# A minibinder against a Streptomyces flavoprotein

A histidine on one helix of the target, a Streptomyces flavoprotein, touched both the first and the third helix of the 72-residue starting minibinder. All structures and outcomes described here were computed from a structural model, so they are plausible predictions that no measurement has verified.

Target sequence: MSSTAPPASASTTPAFTGRTLLLVASGAVNTVHLPYWLTWLRKQYPDVTVKVVATRSALRFTTLQALSALTSHEAILDAWPDEPRPTALHVDLVEWADSVAVYPASMHYVSRAALGLADSPSLLAVHSTDAPVVIAPSLPPRIEENPVYARHVKALEERSNVAVAPTQPAVSVTTGRKEARSSAPMWTVLAALENLRTAAGGSAEEKEERN

Starting binder sequence: SAEPEFVLQGPQELIVLMLKYRASRDPGEIRALQDQMRAHLREKARKAGPDSGMGFLAILAALEQFFAKDNQ

The two are predicted to dock like this:
């Protein structure tokens, strides 16, 4: 049974009670816009701490240095470090974040997550966390009509703490027509995270009462 | 509504420029595309005003670091 669907984007400043937001940026062209959204987050939600993990593919569109400056926290590459650490990177991410958004999520990231691959720290964190997770796809044309993609979305949403945000129309850079799908605006993602957190409050009470 | 559908149309123009930039091997064209992206973002920042303009300048600052790396 899924929680209520994320609300339509009725407000550009929805209620959001998270304090520590992990953003996973993947390799969709909309990643070029991430600095805009980080600036917006800092202004609209100054009490929310944001940290970014970026896939290698995301770095074709932005830099770790810029993401670090815009969040005031070190942005890191989504890869296992070569050097040993006292704690596993994915554990550190899970313990730190009370909210996770994959923003934007490439089709490749969606597929890896849906299939349960854990070949990067962010994927393992996404699989491991009980915190709300919103996956915000940015898709080339016609991917939402593909039944393989539909199955991946359904698989992701089997977890009660995970939602896939609706896409919005975008102009295809190849054809100039309105047939591509852009990731939802950040305010839609925050609203979806809040809806998941409200639903999880009931589930969290049940888990704690078992002790 | 139609306005939410096009809220990122200025950024869509940036996406087109960025893809052309990444595909180009001609130094003159690369420089011209960098200048076009700069001009686009400065114009968007100016039109957006002090609050939303900061977001566009943040994109520009990130791209300048990217351009500096590519021009080495």

Each round made one mutation in the incumbent, the best design up to that point.

## Helix 3 and the surface around target Pro35

In round 1, the binder carrying Ala62Trp was predicted to bind the target far less strongly. Ala62, on binder helix 3, had lain just within reach of target Pro35, Thr62, Thr63 and Ala66. The variant could not be placed reliably, suggesting that this space was too small for an indole ring. The starting design remained the incumbent.

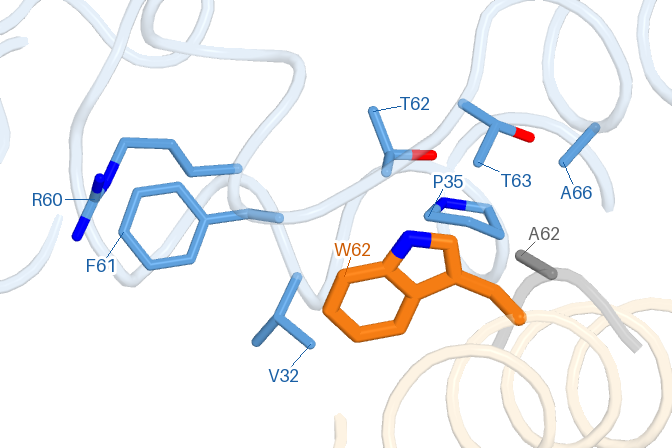
Ala62Trp, with the old side chain in gray, the new one in orange and target residues, including Pro35, Thr62, Thr63 and Ala66, in blue. Each close-up shows one of several predicted models, with close polar atoms joined by dashes; only those that persist from model to model count as bonds in the text.

For this binder, Ala58Val greatly hindered predicted binding in round 2 and was dropped. Binder Ala58, one helical turn from position 62, had rested against target Pro35 and Leu70. No dependable complex emerged with valine, whose branched side chain probably crowded a spot that fitted a methyl group.

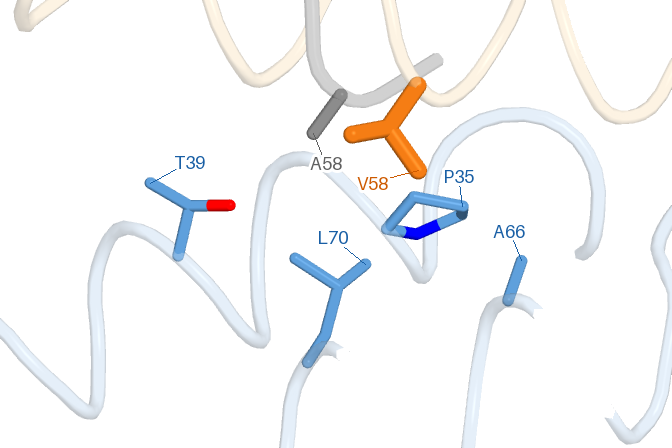
Ala58Val beside target Pro35, Thr39, Ala66 and Leu70.

## Helices 1 and 3 across the hydrophobic face

Round 3 tested Leu19Ser: predicted binding went down sharply, and leucine stayed. On binder helix 1, Leu19 had packed against target Val29 and Val173. The variant's position was uncertain, but a small, polar serine would be expected to cover these two valines poorly.

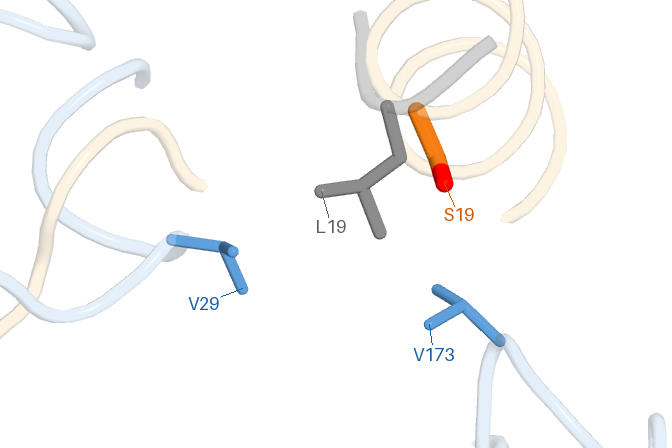
Leu19Ser, laid onto the incumbent's pose, with target Val29 and Val173.

Introducing Arg22Asp in round 4 greatly decreased predicted affinity, and the mutation was discarded. Arg22, on binder helix 1, had only grazed target Arg60. An acid might have been expected to attract that arginine, yet no well-defined binding mode resulted. The contacts did not explain the loss.

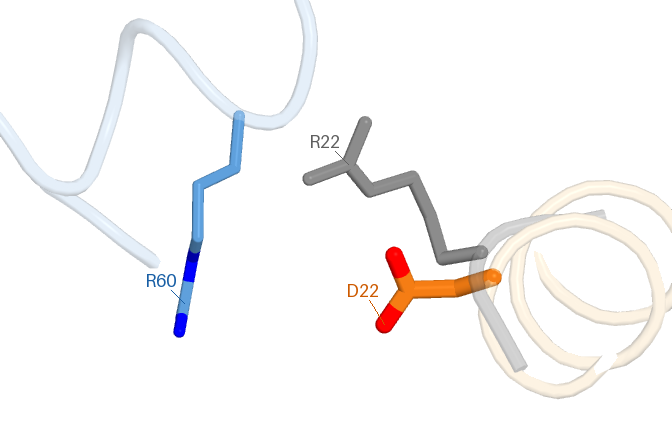
Arg22Asp, laid onto the incumbent's pose, with target Arg60.

When Ala58Leu was applied in round 5, modelled binding fell steeply, so alanine was kept. The binder's fit against target Pro35 and Leu70 gave way to an uncertain placement. Leucine suits helices better than valine does, so their shared outcome pointed to size as the likelier problem.

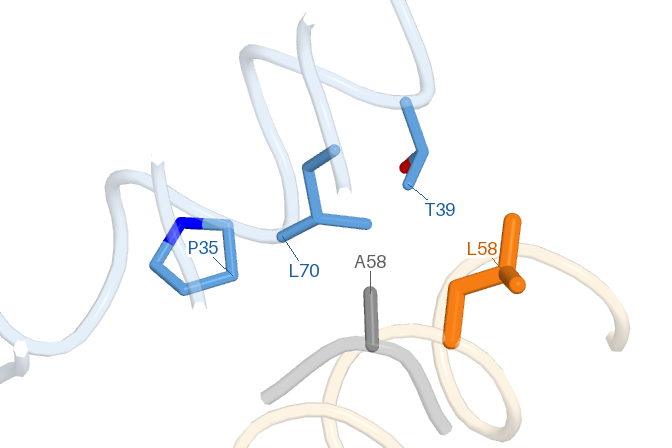
Ala58Leu beside target Pro35, Thr39 and Leu70.

With Leu19Ile, in round 6, the binder was predicted to bind far less strongly, and the incumbent stood. The model could no longer settle on a complex, leaving the contacts with target Val29 and Val173 in doubt. Isoleucine matches leucine in size and is similarly hydrophobic, but it branches nearer the backbone, so shape apparently mattered here too.

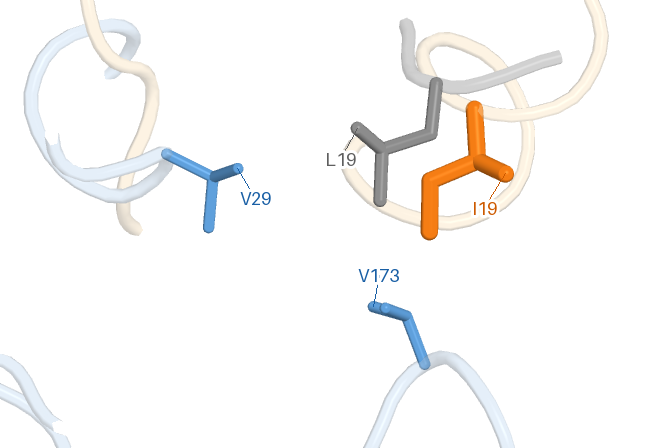
Leu19Ile, superimposed on the incumbent's pose, with target Val29 and Val173.

In round 7, Gln12Val hindered predicted binding and was not retained. Gln12, on binder helix 1, had made only marginal contact with target Ala170 and Val171. Although those neighbors are nonpolar, valine yielded no reliable placement. Its weaker helix preference may have contributed, but the contacts offered no clear cause.

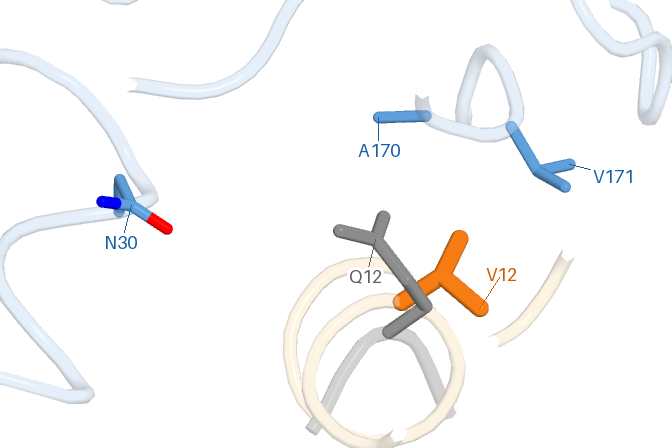
Gln12Val near target Asn30, Ala170 and Val171.

Round 8 tested Ala58Arg: computed binding went far down, and the mutation was set aside. A long, charged side chain replaced the binder methyl group next to target Pro35 and Leu70, and no trustworthy pose remained. As with valine and leucine, lack of room was the simplest inference.

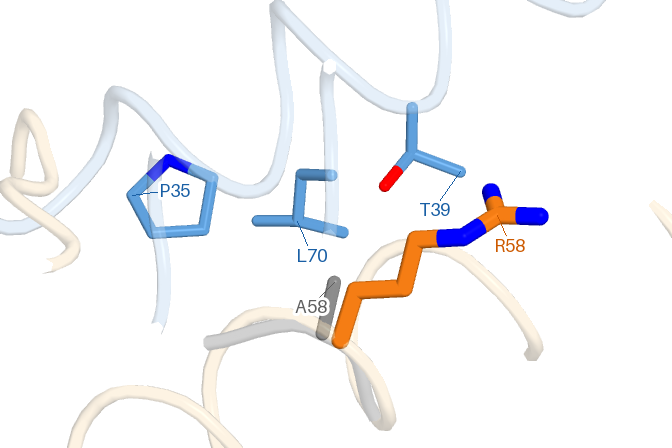
Ala58Arg, laid onto the incumbent's pose, with target Pro35, Thr39 and Leu70.

Introducing Ile59Lys in round 9 greatly decreased modelled affinity, so isoleucine stayed. Ile59, on binder helix 3, had leaned against target His33 and Tyr36. The variant's orientation was unresolved; lysine plausibly gave up compact nonpolar packing while bringing a charge into a sheltered position.

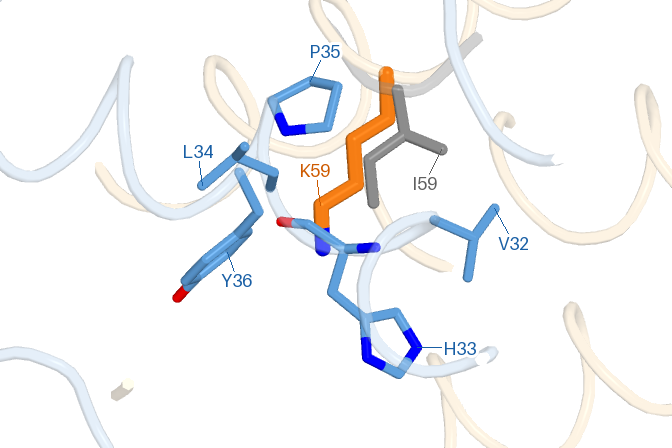
Ile59Lys, superimposed on the incumbent's pose, with target residues Val32 through Tyr36.

When Leu63Ile was applied in round 10, predicted binding went down, leaving the starting design as the incumbent. Leu63, on binder helix 3, had just brushed target Val32, and the variant could not be positioned with confidence. So light a contact explained little, although branching near the backbone may have disturbed the binder's own helix.

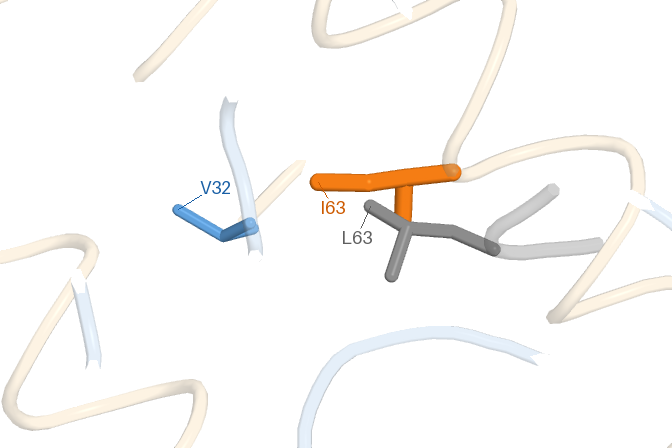
Leu63Ile beside target Val32.

## The start of helix 3, facing target Tyr36 and Lys43

Carrying Met54Glu, the binder of round 11 was predicted to bind more strongly. Binder Met54 had scarcely reached target Thr39, whereas glutamate packed against it and formed salt bridges with target Arg42 and Lys43. Binder Asp51 meanwhile exchanged its salt bridge to that lysine for a backbone hydrogen bond. Pairing an acid with this basic patch probably accounted for the gain, and the variant became the incumbent.

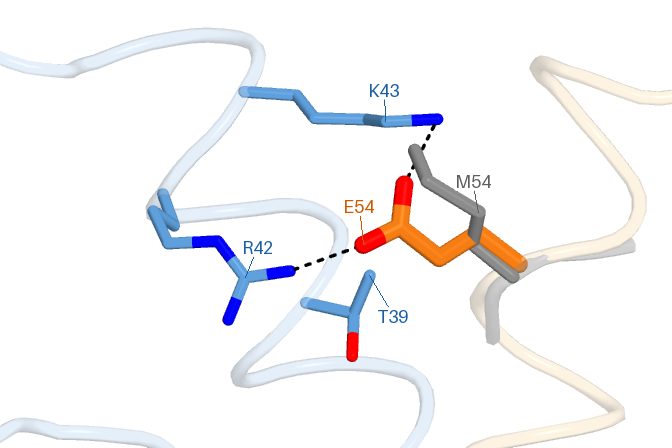
Met54Glu with target Thr39, Arg42 and Lys43.

For the new incumbent, Ala58Val severely hindered predicted binding in round 12 and was dropped again. Alanine had still sat against target Pro35 and Leu70, and valine again left the complex ill-defined. The salt bridges a turn away apparently could not offset the crowding.

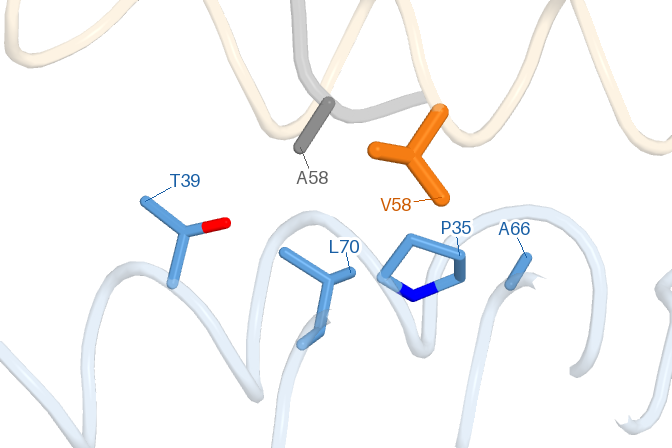
Ala58Val in the Glu54 binder, beside target Pro35, Thr39, Ala66 and Leu70.

Round 13 tested Phe56Leu: predicted binding stayed about level. Both side chains packed from binder helix 3 against target Tyr36, suggesting that an aromatic ring was not essential. Elsewhere, binder Ser52 gained a hydrogen bond to that tyrosine, and binder Asp51 traded its backbone hydrogen bond to target Lys43 for packing and a salt bridge. Binder Ala58, however, lost its contact with target Leu70. The incumbent kept Phe56.

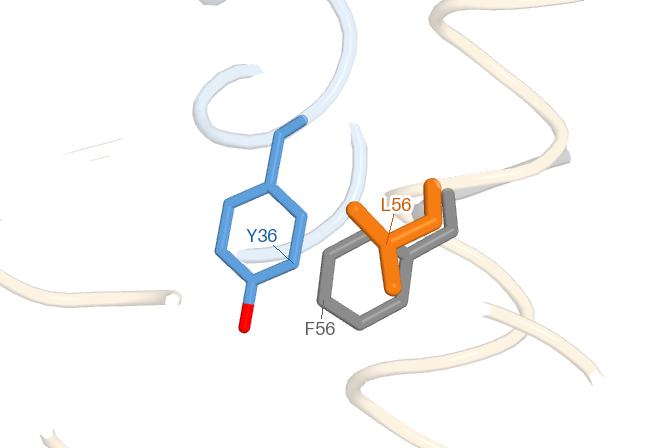
Phe56Leu beside target Tyr36.

Introducing Ser52Asp in round 14 left predicted affinity essentially unchanged, and serine was retained. At this position early in binder helix 3, both residues merely skimmed target Tyr36 and Lys43. Unlike Glu54, the new acid formed no salt bridge, which suggested that negative charge near the basic patch was not enough by itself.

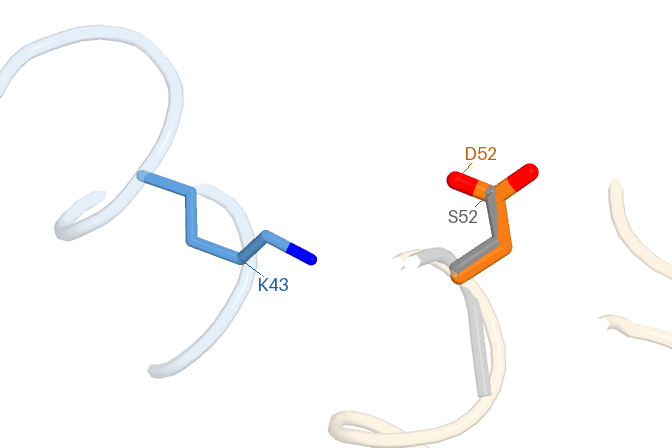
Ser52Asp near target Lys43.

## Helix 1 along target His33 and Arg60

When Pro11Gln was applied in round 15, predicted binding went up. In the incumbent, Pro11 of binder helix 1 had touched target His33 only lightly. Gln11 packed against target His33 and Trp37 and made a backbone hydrogen bond to the histidine, a bond that proline had also made in the starting design. Binder Pro4, Val7 and Asp51 gained packing against target Thr12, Tyr36 and Lys43, respectively, while Asp51 lost its backbone hydrogen bond to the lysine. Glutamine's longer reach and the removal of a helix-straining proline may both have helped. The mutation was carried forward.

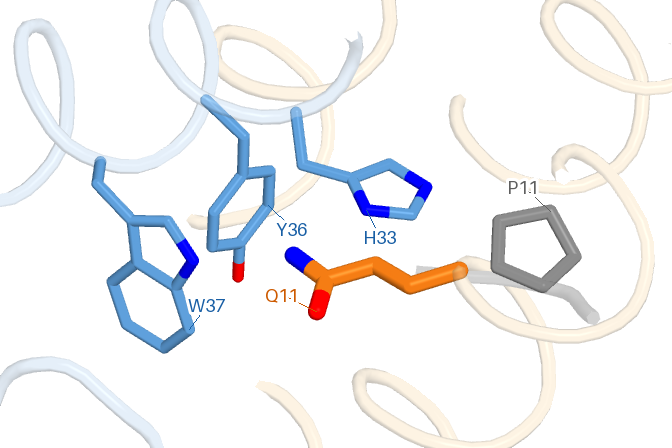
Pro11Gln with target His33, Tyr36 and Trp37.

For this binder, Arg22Trp greatly hindered predicted binding in round 16 and was rejected. Binder Arg22 had lain close to the like charge of target Arg60, yet replacing it again left no credible pose. Since both a small acid and a large aromatic fared poorly, arginine's length or flexibility may have mattered, though the contacts did not establish this.

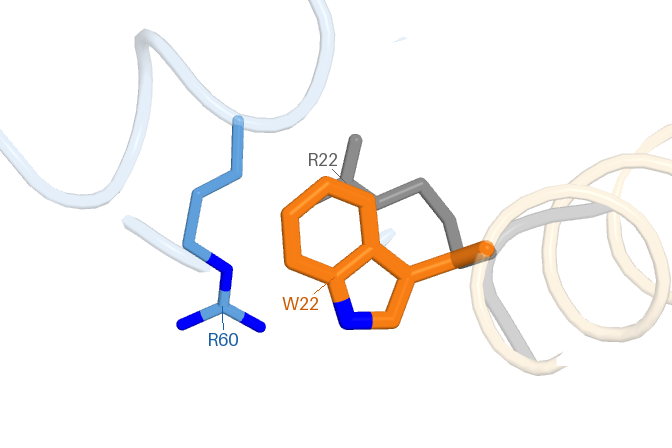
Arg22Trp, laid onto the incumbent's pose, with target Arg60.

With Ile15Ser, in round 17, the binder was predicted to bind far more strongly. Ile15, on binder helix 1, had packed against target Val29 and His33. Serine kept the valine contact and formed a hydrogen bond with the histidine. Binder Leu8 also gained packing against target Trp37 and Pro185, as did binder Arg22 against target Phe61. The small hydroxyl side chain probably gave the histidine a polar partner while letting the helix seat more closely. This variant became the incumbent.

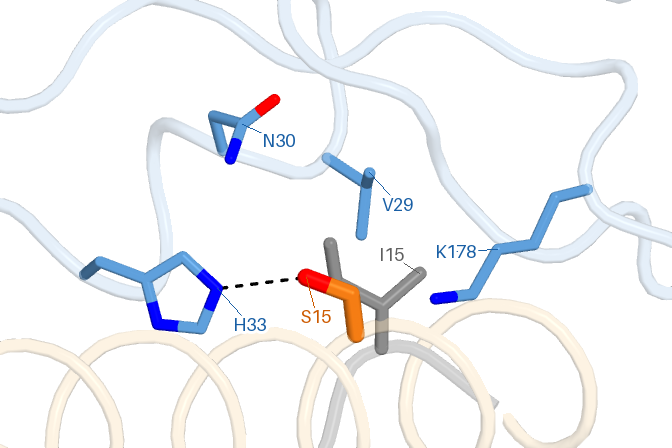
Ile15Ser with target Val29, Asn30, His33 and Lys178.

## The interface as a whole

The best design combined Pro11Gln/Ile15Ser/Met54Glu and was predicted to bind far better than the starting design, with a confidently modelled interface.

Final binder sequence: SAEPEFVLQGQQELSVLMLKYRASRDPGEIRALQDQMRAHLREKARKAGPDSGEGFLAILAALEQFFAKDNQ

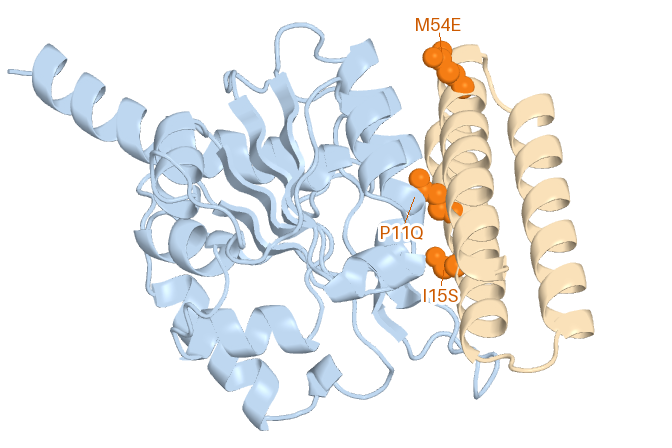
The final complex, with the target in pale blue, the binder in pale orange and the side chains of Pro11Gln/Ile15Ser/Met54Glu as orange spheres.

The predictions favored two closely fitted helices with a few well-placed polar groups. On binder helix 1, they favored a small hydrogen-bonding residue at position 15 facing target His33, glutamine at 11 reaching target Trp37, and leucine at 19 over target Val29 and Val173. Arginine was preferred at 22, against target Phe61, despite the nearby positive charge.

On binder helix 3, they favored an acid at 54 for target Arg42 and Lys43, alanines at 58 and 62 against target Pro35, and hydrophobic residues against target Tyr36: isoleucine at 59 and either phenylalanine or leucine at 56. Binder Gln65 and Phe66 also engaged the region around target Thr63, but were never varied.

The predictions disfavored added bulk at binder positions 58 and 62, lysine at 59, serine at 19, aspartate or tryptophan at 22, and beta-branched replacements at 12, 19 and 63, however conservative some of them appeared.